# Reading a nanobody interface with a DUF2218 protein

The starting design is a 125-residue nanobody modelled against a DUF2218 domain-containing protein from Parapedobacter.

Target: MKKSISIIQTQAASSYIGKLCRHFRHKTEATYTPTTGRAIFPFGTCEMIAKPDQLVFDITASNAEDIEKIKGVLVRHLLKFSYKEELIIEWQDDMASSTD

Starting design: QVQLVETGGGLVQPGGSLRLSCTASGFTLGYSAMNWVRQAPGKGLEWLSGIISSTGSTYYADSVKGRFTISRDNAKNTLYLQMNSLQPDDTAVYFCAKSLLVLRPGGARPVFPIWGQGTQVTVSS

Predicted complex (target, then binder):
């Protein structure tokens, strides 16, 4: 299993999680609370955490190509919802299980 | 502290080759999208090549495609640029840079918040 994590500075993390999960539940399993979210795609899973000043994405898939698919889905939809602020995204790939 | 250090520049005749190295400290290069950019005398910055951390996929500007090859050695935390068939127009300071993605109205765009100090490549005619 491959993993990637991004920690995004924002004070609107809970709002983004809600918007993302409401959008994703039209086509896949997605659930959320004010501080967490989870979306299950055919190609992998995204866990989301809202902290007061951070949005955390923790994505898991069976291969690197599917990791990139999930990144693309998240970025494309987050861009639509973040029109009022600038967000900086850095992905750290294989952080939890990798020694490379 | 986070640092990138480029080495391997120098003087070379037209048609020659050089291999540039960029060693990262304070972060793991293999987790990040990494790039080579250059600045010729009196000109702006030109993006040359990038490598995506997850897949290892490589990308090149048309001006260097077929002549330059980006690679990395994650065990040594080092990025490379193999430059072949060098021409006087390739004379520039070469930088390696870590890119991040910025989402703003108008779209997603790369930014390069972490840079090395550069290494000079001079191709004499």

All structures and binding effects here are predicted by computer, not measured at the bench. Numbering runs sequentially along each chain, without an antibody scheme.

The binder's CDR3 loop lies along a target strand, with L101 and L103 forming backbone hydrogen bonds to target I89 and L87. Binder K98 and R104 make salt bridges to target E90 and E86, while CDR1 and CDR2 meet target D93. Each variant is built from the best design so far, the incumbent, and compared with it.

## T28H and R104L

Binder T28 has no steady target contact, while R104 rests against target E86 and pairs with its charge.

Q: What is the predicted net effect on binding of T28H with R104L?

A: A net loss, so the starting design stays. The variant has no reliable pose. Removing the salt bridge is a plausible cause, but neither replacement is tested alone.

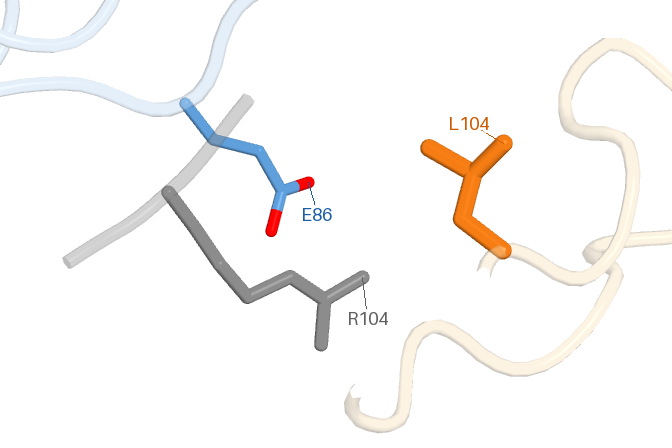
R104L near target E86, overlaid on the earlier pose, with the old side chain gray, the new one orange and target residues blue. Each close-up shows one of several predicted models, with close polar atoms joined by dashes; only those that persist from model to model count as bonds in the text.

## Y31S and P113N

In the binder, Y31 of CDR1 leans on target D93, and P113 of CDR3 makes no lasting contact.

Q: Is predicted binding enhanced by Y31S with P113N?

A: Yes, and this variant becomes the incumbent. S31 hydrogen-bonds to the backbone of target D93, N113 grazes target E90, and binder S53 now packs against D93. The smaller serine may let the backbones approach, though the credit cannot be divided between the replacements.

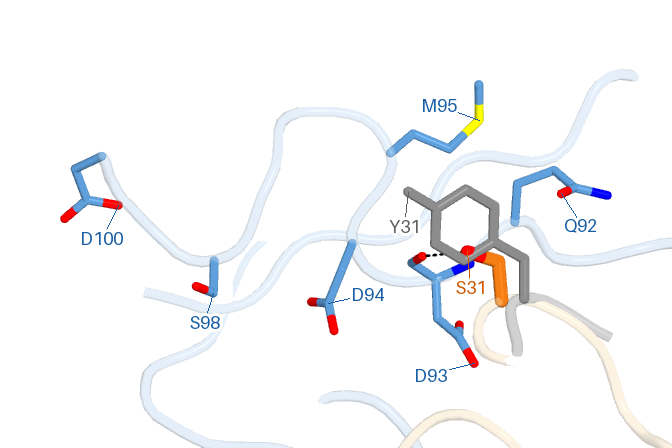
Y31S with target Q92, D93, D94, M95, S98 and D100.

## I52Y

Binder I52, in CDR2, only brushes target E68.

Q: Is the I52Y variant expected to lose affinity?

A: Yes, predicted affinity is lost, and isoleucine stays. The tyrosine finds no steady partner, and binder S31 and S53 lose their hydrogen bonds to target D93. The larger ring probably unsettles the neighbouring loops.

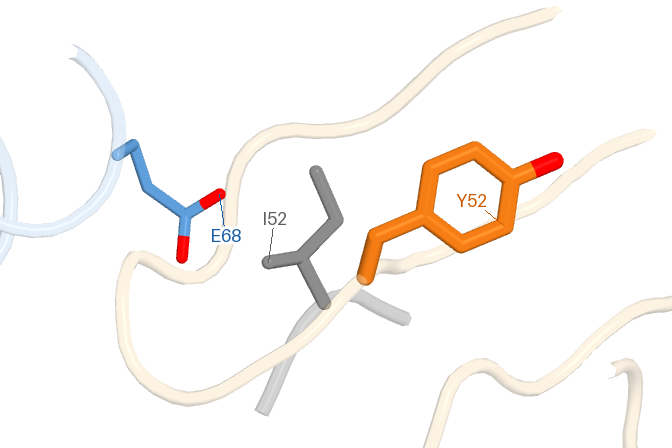
I52Y with target E68.

## L103V

Binder L103 nestles among target L78, L79, L87 and I89, a hydrophobic patch spanning helix and strand.

Q: How would you characterise the impact of L103V on the modelled bound state?

A: It is destabilised, so leucine is kept. Valine retains the backbone bond and still meets target L79 and I89, but no longer packs against L78 or L87, presumably because it is shorter. Gains elsewhere, including hydrogen bonds from binder N74 to the backbone of target A96 and S97, do not compensate.

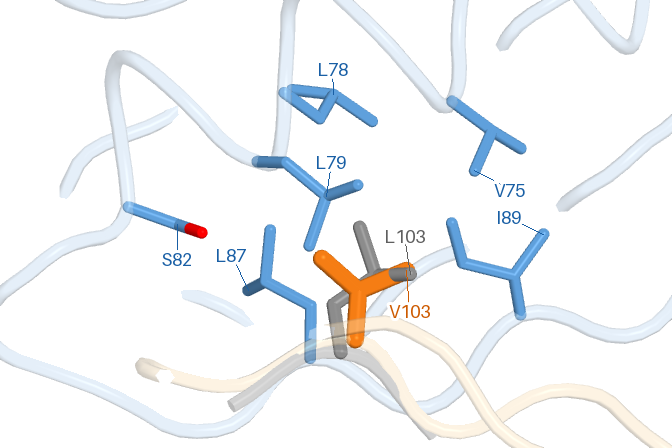
L103V among target V75, L78, L79, S82, L87 and I89.

## L103W and G107S

Binder L103 occupies that same patch, while G107, further along CDR3, skims target L79.

Q: What is the computed net effect on binding of L103W with G107S?

A: A large net loss, and the incumbent stands. No dependable pose emerges. Tryptophan may crowd the patch, or the loop may need glycine's flexibility; this variant cannot separate the two.

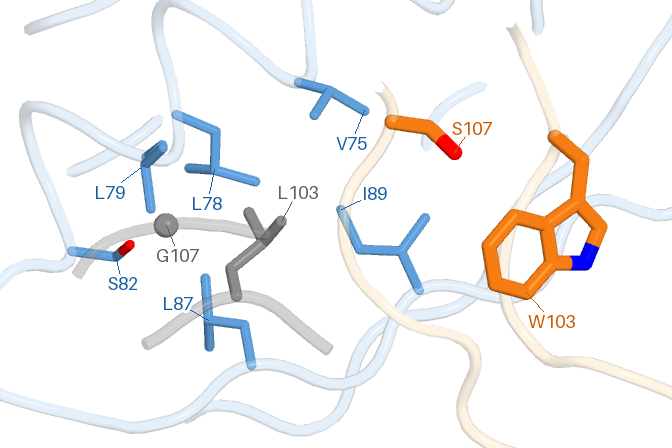
L103W and G107S overlaid on the earlier pose, with target V75, L78, L79, S82, L87 and I89.

## V102E

Binder V102 sits between the strand-pairing leucines of CDR3 and lies against target E86.

Q: Does V102E enhance predicted binding?

A: No, it is greatly diminished, and valine remains. The variant cannot be placed with confidence. A likely reason is repulsion between the new glutamate and target E86.

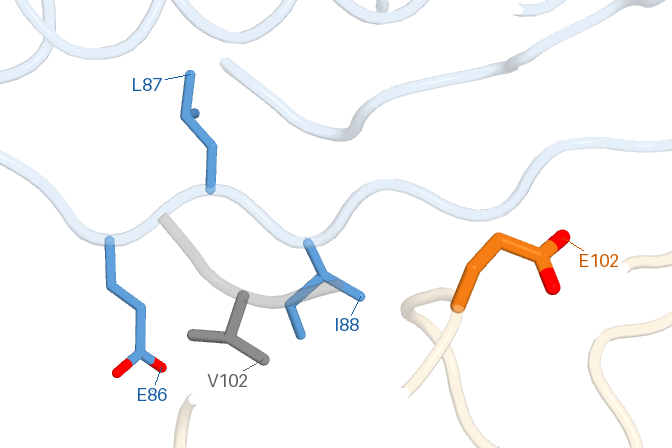
V102E overlaid on the earlier pose, with target E86, L87 and I88.

## S32K and S53K

Binder S32, in CDR1, lightly touches target E90 and Q92. Binder S53, in CDR2, packs against target D93 and hydrogen-bonds to it.

Q: Does the variant with S32K and S53K lose predicted affinity?

A: Yes, and neither lysine is carried forward. K32 forms a salt bridge to target E90 and a hydrogen bond to Q92, while K53 pairs with target E68. However, position 53 lets go of target D93, and binder S31 loses a hydrogen bond there too. Those losses may outweigh the new charge pairs.

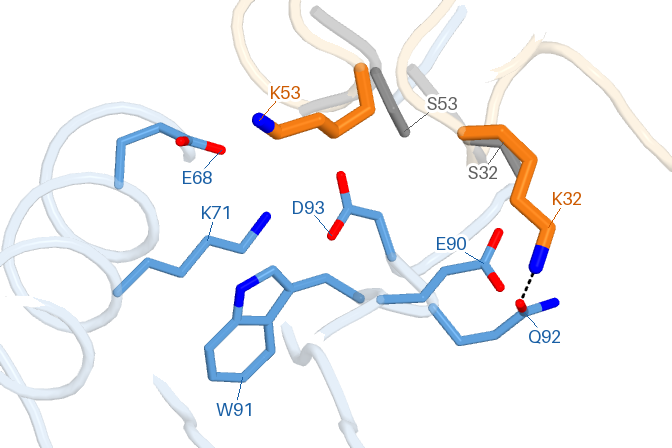
S32K and S53K with target E68, K71, E90, W91, Q92 and D93.

## S32F

Here binder S32, with its faint contact to target E90 and Q92, is replaced alone.

Q: What impact does S32F have on the modelled bound state?

A: It is strongly stabilised, making this variant the incumbent. Phenylalanine lies against target E90, W91 and Q92, and binder N113 gains a hydrogen bond to E90. The broad ring probably covers surface that serine leaves open. Even charged and polar residues offer carbon atoms to pack against.

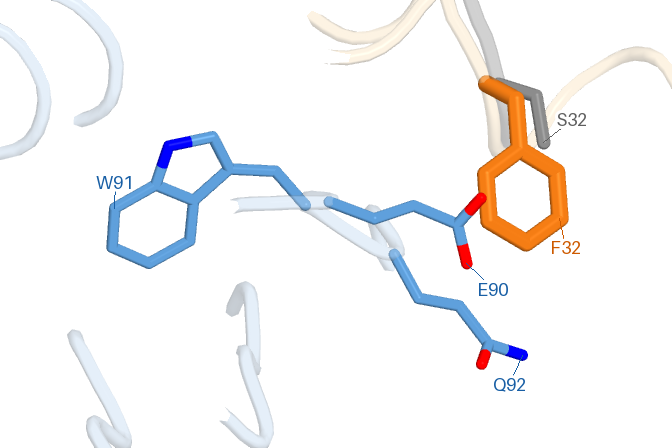
S32F with target E90, W91 and Q92.

## P105R

Binder P105, in CDR3, makes only glancing contact with target Y83.

Q: What is the predicted net effect on binding when the incumbent takes P105R?

A: Essentially none, so proline stays. Arginine touches target Y83 just as lightly, and binder R104 picks up packing against target E86. The position seems too peripheral for this replacement to matter.

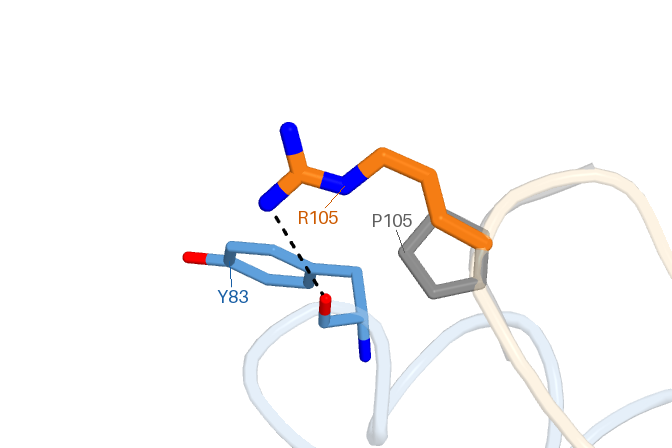
P105R with target Y83.

## S53R

Binder S53 sits against target D93 and forms a hydrogen bond with it.

Q: Is computed binding enhanced by S53R?

A: No, it is sharply diminished, and serine is retained. Arginine still touches target D93, but hydrogen-bonds to the backbone of D94 instead and brings its positive charge near target K2. Binder N74 loses contact with target M95, and binder N113 loses its bond to target E90. Bulk and repulsion may both contribute.

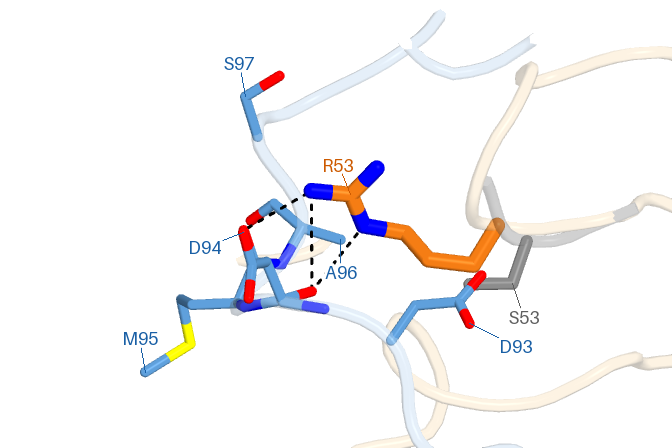
S53R with target D93, D94, M95, A96 and S97.

## F32L

The ring of binder F32 spans target E90, W91 and Q92.

Q: Is the F32L variant predicted to lose affinity?

A: Yes, a great deal, so phenylalanine stays. Leucine reaches target E90 and Q92 but misses W91. Binder T55 also parts from target E65, and binder N113 no longer bonds to E90. Hydrophobicity alone appears insufficient here, with the ring's size and flatness likely to matter.

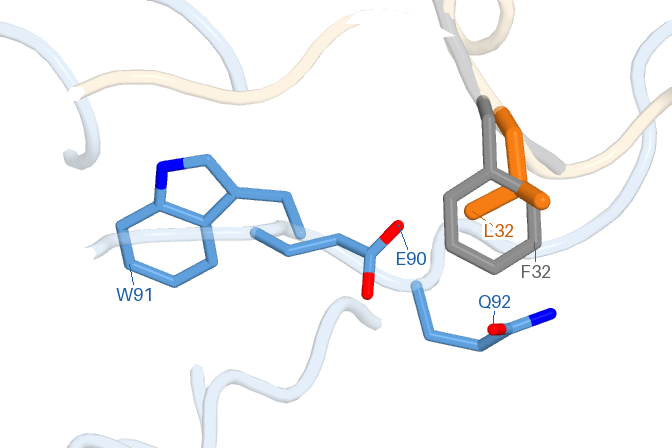
F32L with target E90, W91 and Q92.

## A33N

Binder A33, next to F32 in CDR1, has no persistent contact with the target.

Q: How would you describe the impact of A33N on the computed bound state?

A: It is stabilised, and the variant takes over as incumbent. Asparagine makes no steady target contact either, so the contacts do not explain the gain.

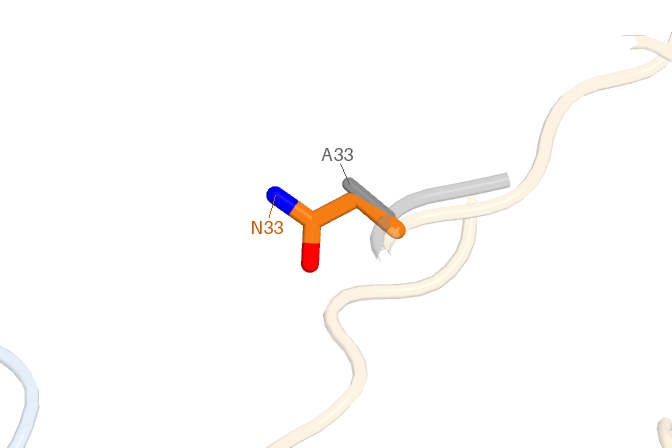
A33N, with no target residue close enough to be drawn.

## S53K

Binder S53, still hydrogen-bonded to target D93, now becomes lysine with no accompanying replacement.

Q: What net effect on binding is predicted for S53K?

A: A large net loss, leaving the incumbent in place. No trustworthy pose is found. Although lysine complements aspartate in charge, it is probably too long to take up serine's position.

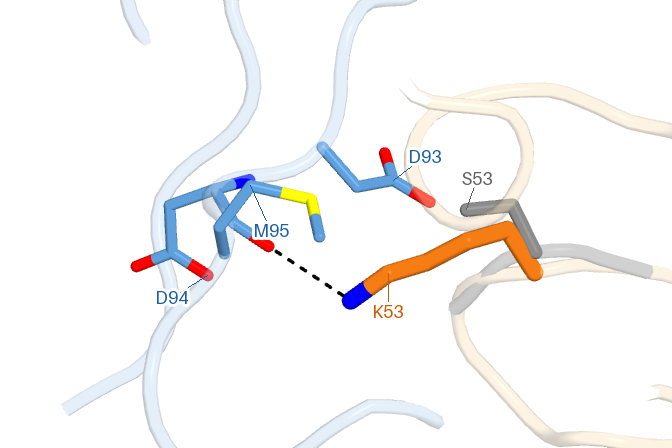
S53K with target D93, D94 and M95.

## S53H

This replacement puts histidine where binder S53 meets target D93.

Q: Does S53H enhance modelled binding?

A: No, it is much diminished, and serine again stays. The pose is uncertain here too. Histidine can form hydrogen bonds and is usually neutral, so size looks like the problem it shares with lysine and arginine.

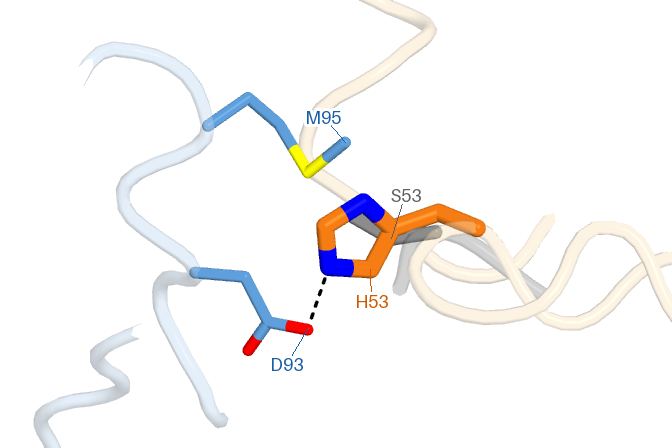
S53H with target D93 and M95.

## L103Y

In the current incumbent, binder L103 contacts target L78, L79 and I89, and its backbone bonds to L87.

Q: Does the L103Y variant lose computed affinity?

A: Yes, heavily, and it is set aside. Tyrosine keeps the backbone bond and the contacts with target L79 and I89, but trades L78 for V75. Binder L101 loses its own hold on target V75, and binder N113 its bond to target E90. The ring seems to displace its neighbour.

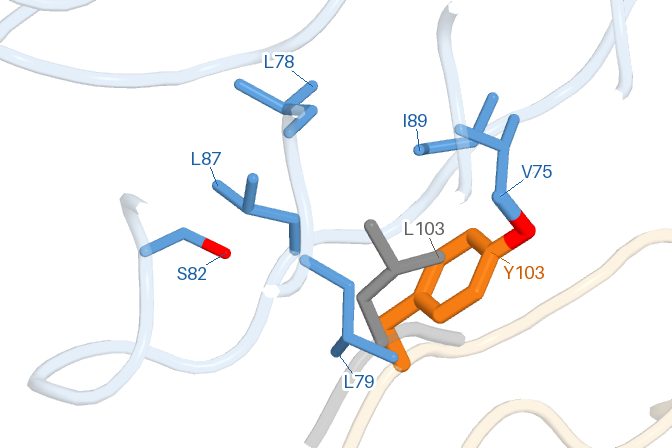
L103Y among target V75, L78, L79, S82, L87 and I89.

## L103W

Binder L103, seated against target L78, L79 and I89, becomes tryptophan, this time with binder G107 intact.

Q: How would you characterise the impact of L103W on the predicted bound state?

A: It is strongly destabilised, so leucine remains. Tryptophan makes the same contacts as tyrosine, with the same losses at binder L101 and N113. Valine and both aromatics all miss target L78, suggesting that the patch suits leucine's particular length and shape.

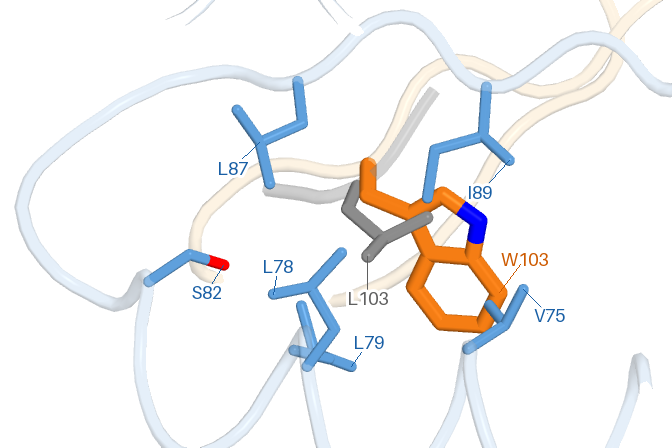
L103W among target V75, L78, L79, S82, L87 and I89.

## The final design: Y31S, S32F, A33N and P113N

The best design carries these four replacements. It has a confidently modelled interface and is predicted to bind far better than the start.

Final design: QVQLVETGGGLVQPGGSLRLSCTASGFTLGSFNMNWVRQAPGKGLEWLSGIISSTGSTYYADSVKGRFTISRDNAKNTLYLQMNSLQPDDTAVYFCAKSLLVLRPGGARPVFNIWGQGTQVTVSS

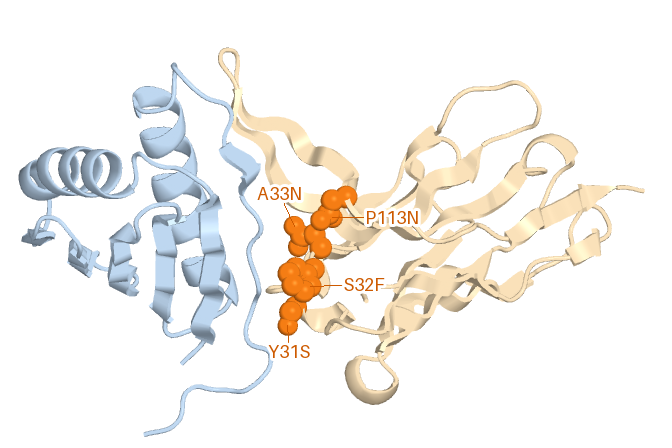
The whole final complex, with the target pale blue, the binder pale orange and side chains that differ from the start as orange spheres.

## What this target wants from a binder

The predictions favour a CDR3 that pairs its backbone with target L87 and I89 and lines that strand with aliphatic side chains. Binder L100 covers target I88 and E90, binder L101 meets target V75, and binder L103 fits against target L78, L79 and I89. Around them, binder K98 and N113 engage target E90, while binder V102 and R104 meet target E86.

In CDR1 and CDR2, they favour phenylalanine at binder position 32, reaching target W91, and small hydrogen-bonding residues near target D93: serine at 53 and probably at 31. Binder S54 and T55 add contacts with the target helix bearing A64, E65 and E68. Asparagine at binder position 33 is preferred to alanine for reasons that remain unclear.

On the binder, the predictions argue against tyrosine at 52, long or bulky residues at 53, a negative charge at 102, and either valine or a large aromatic at 103. Removing the charge at 104 may also be costly. Although this face of the target is acidic, no variant that adds lysine or arginine improves predicted binding, so a side chain apparently has to fit before its charge can help.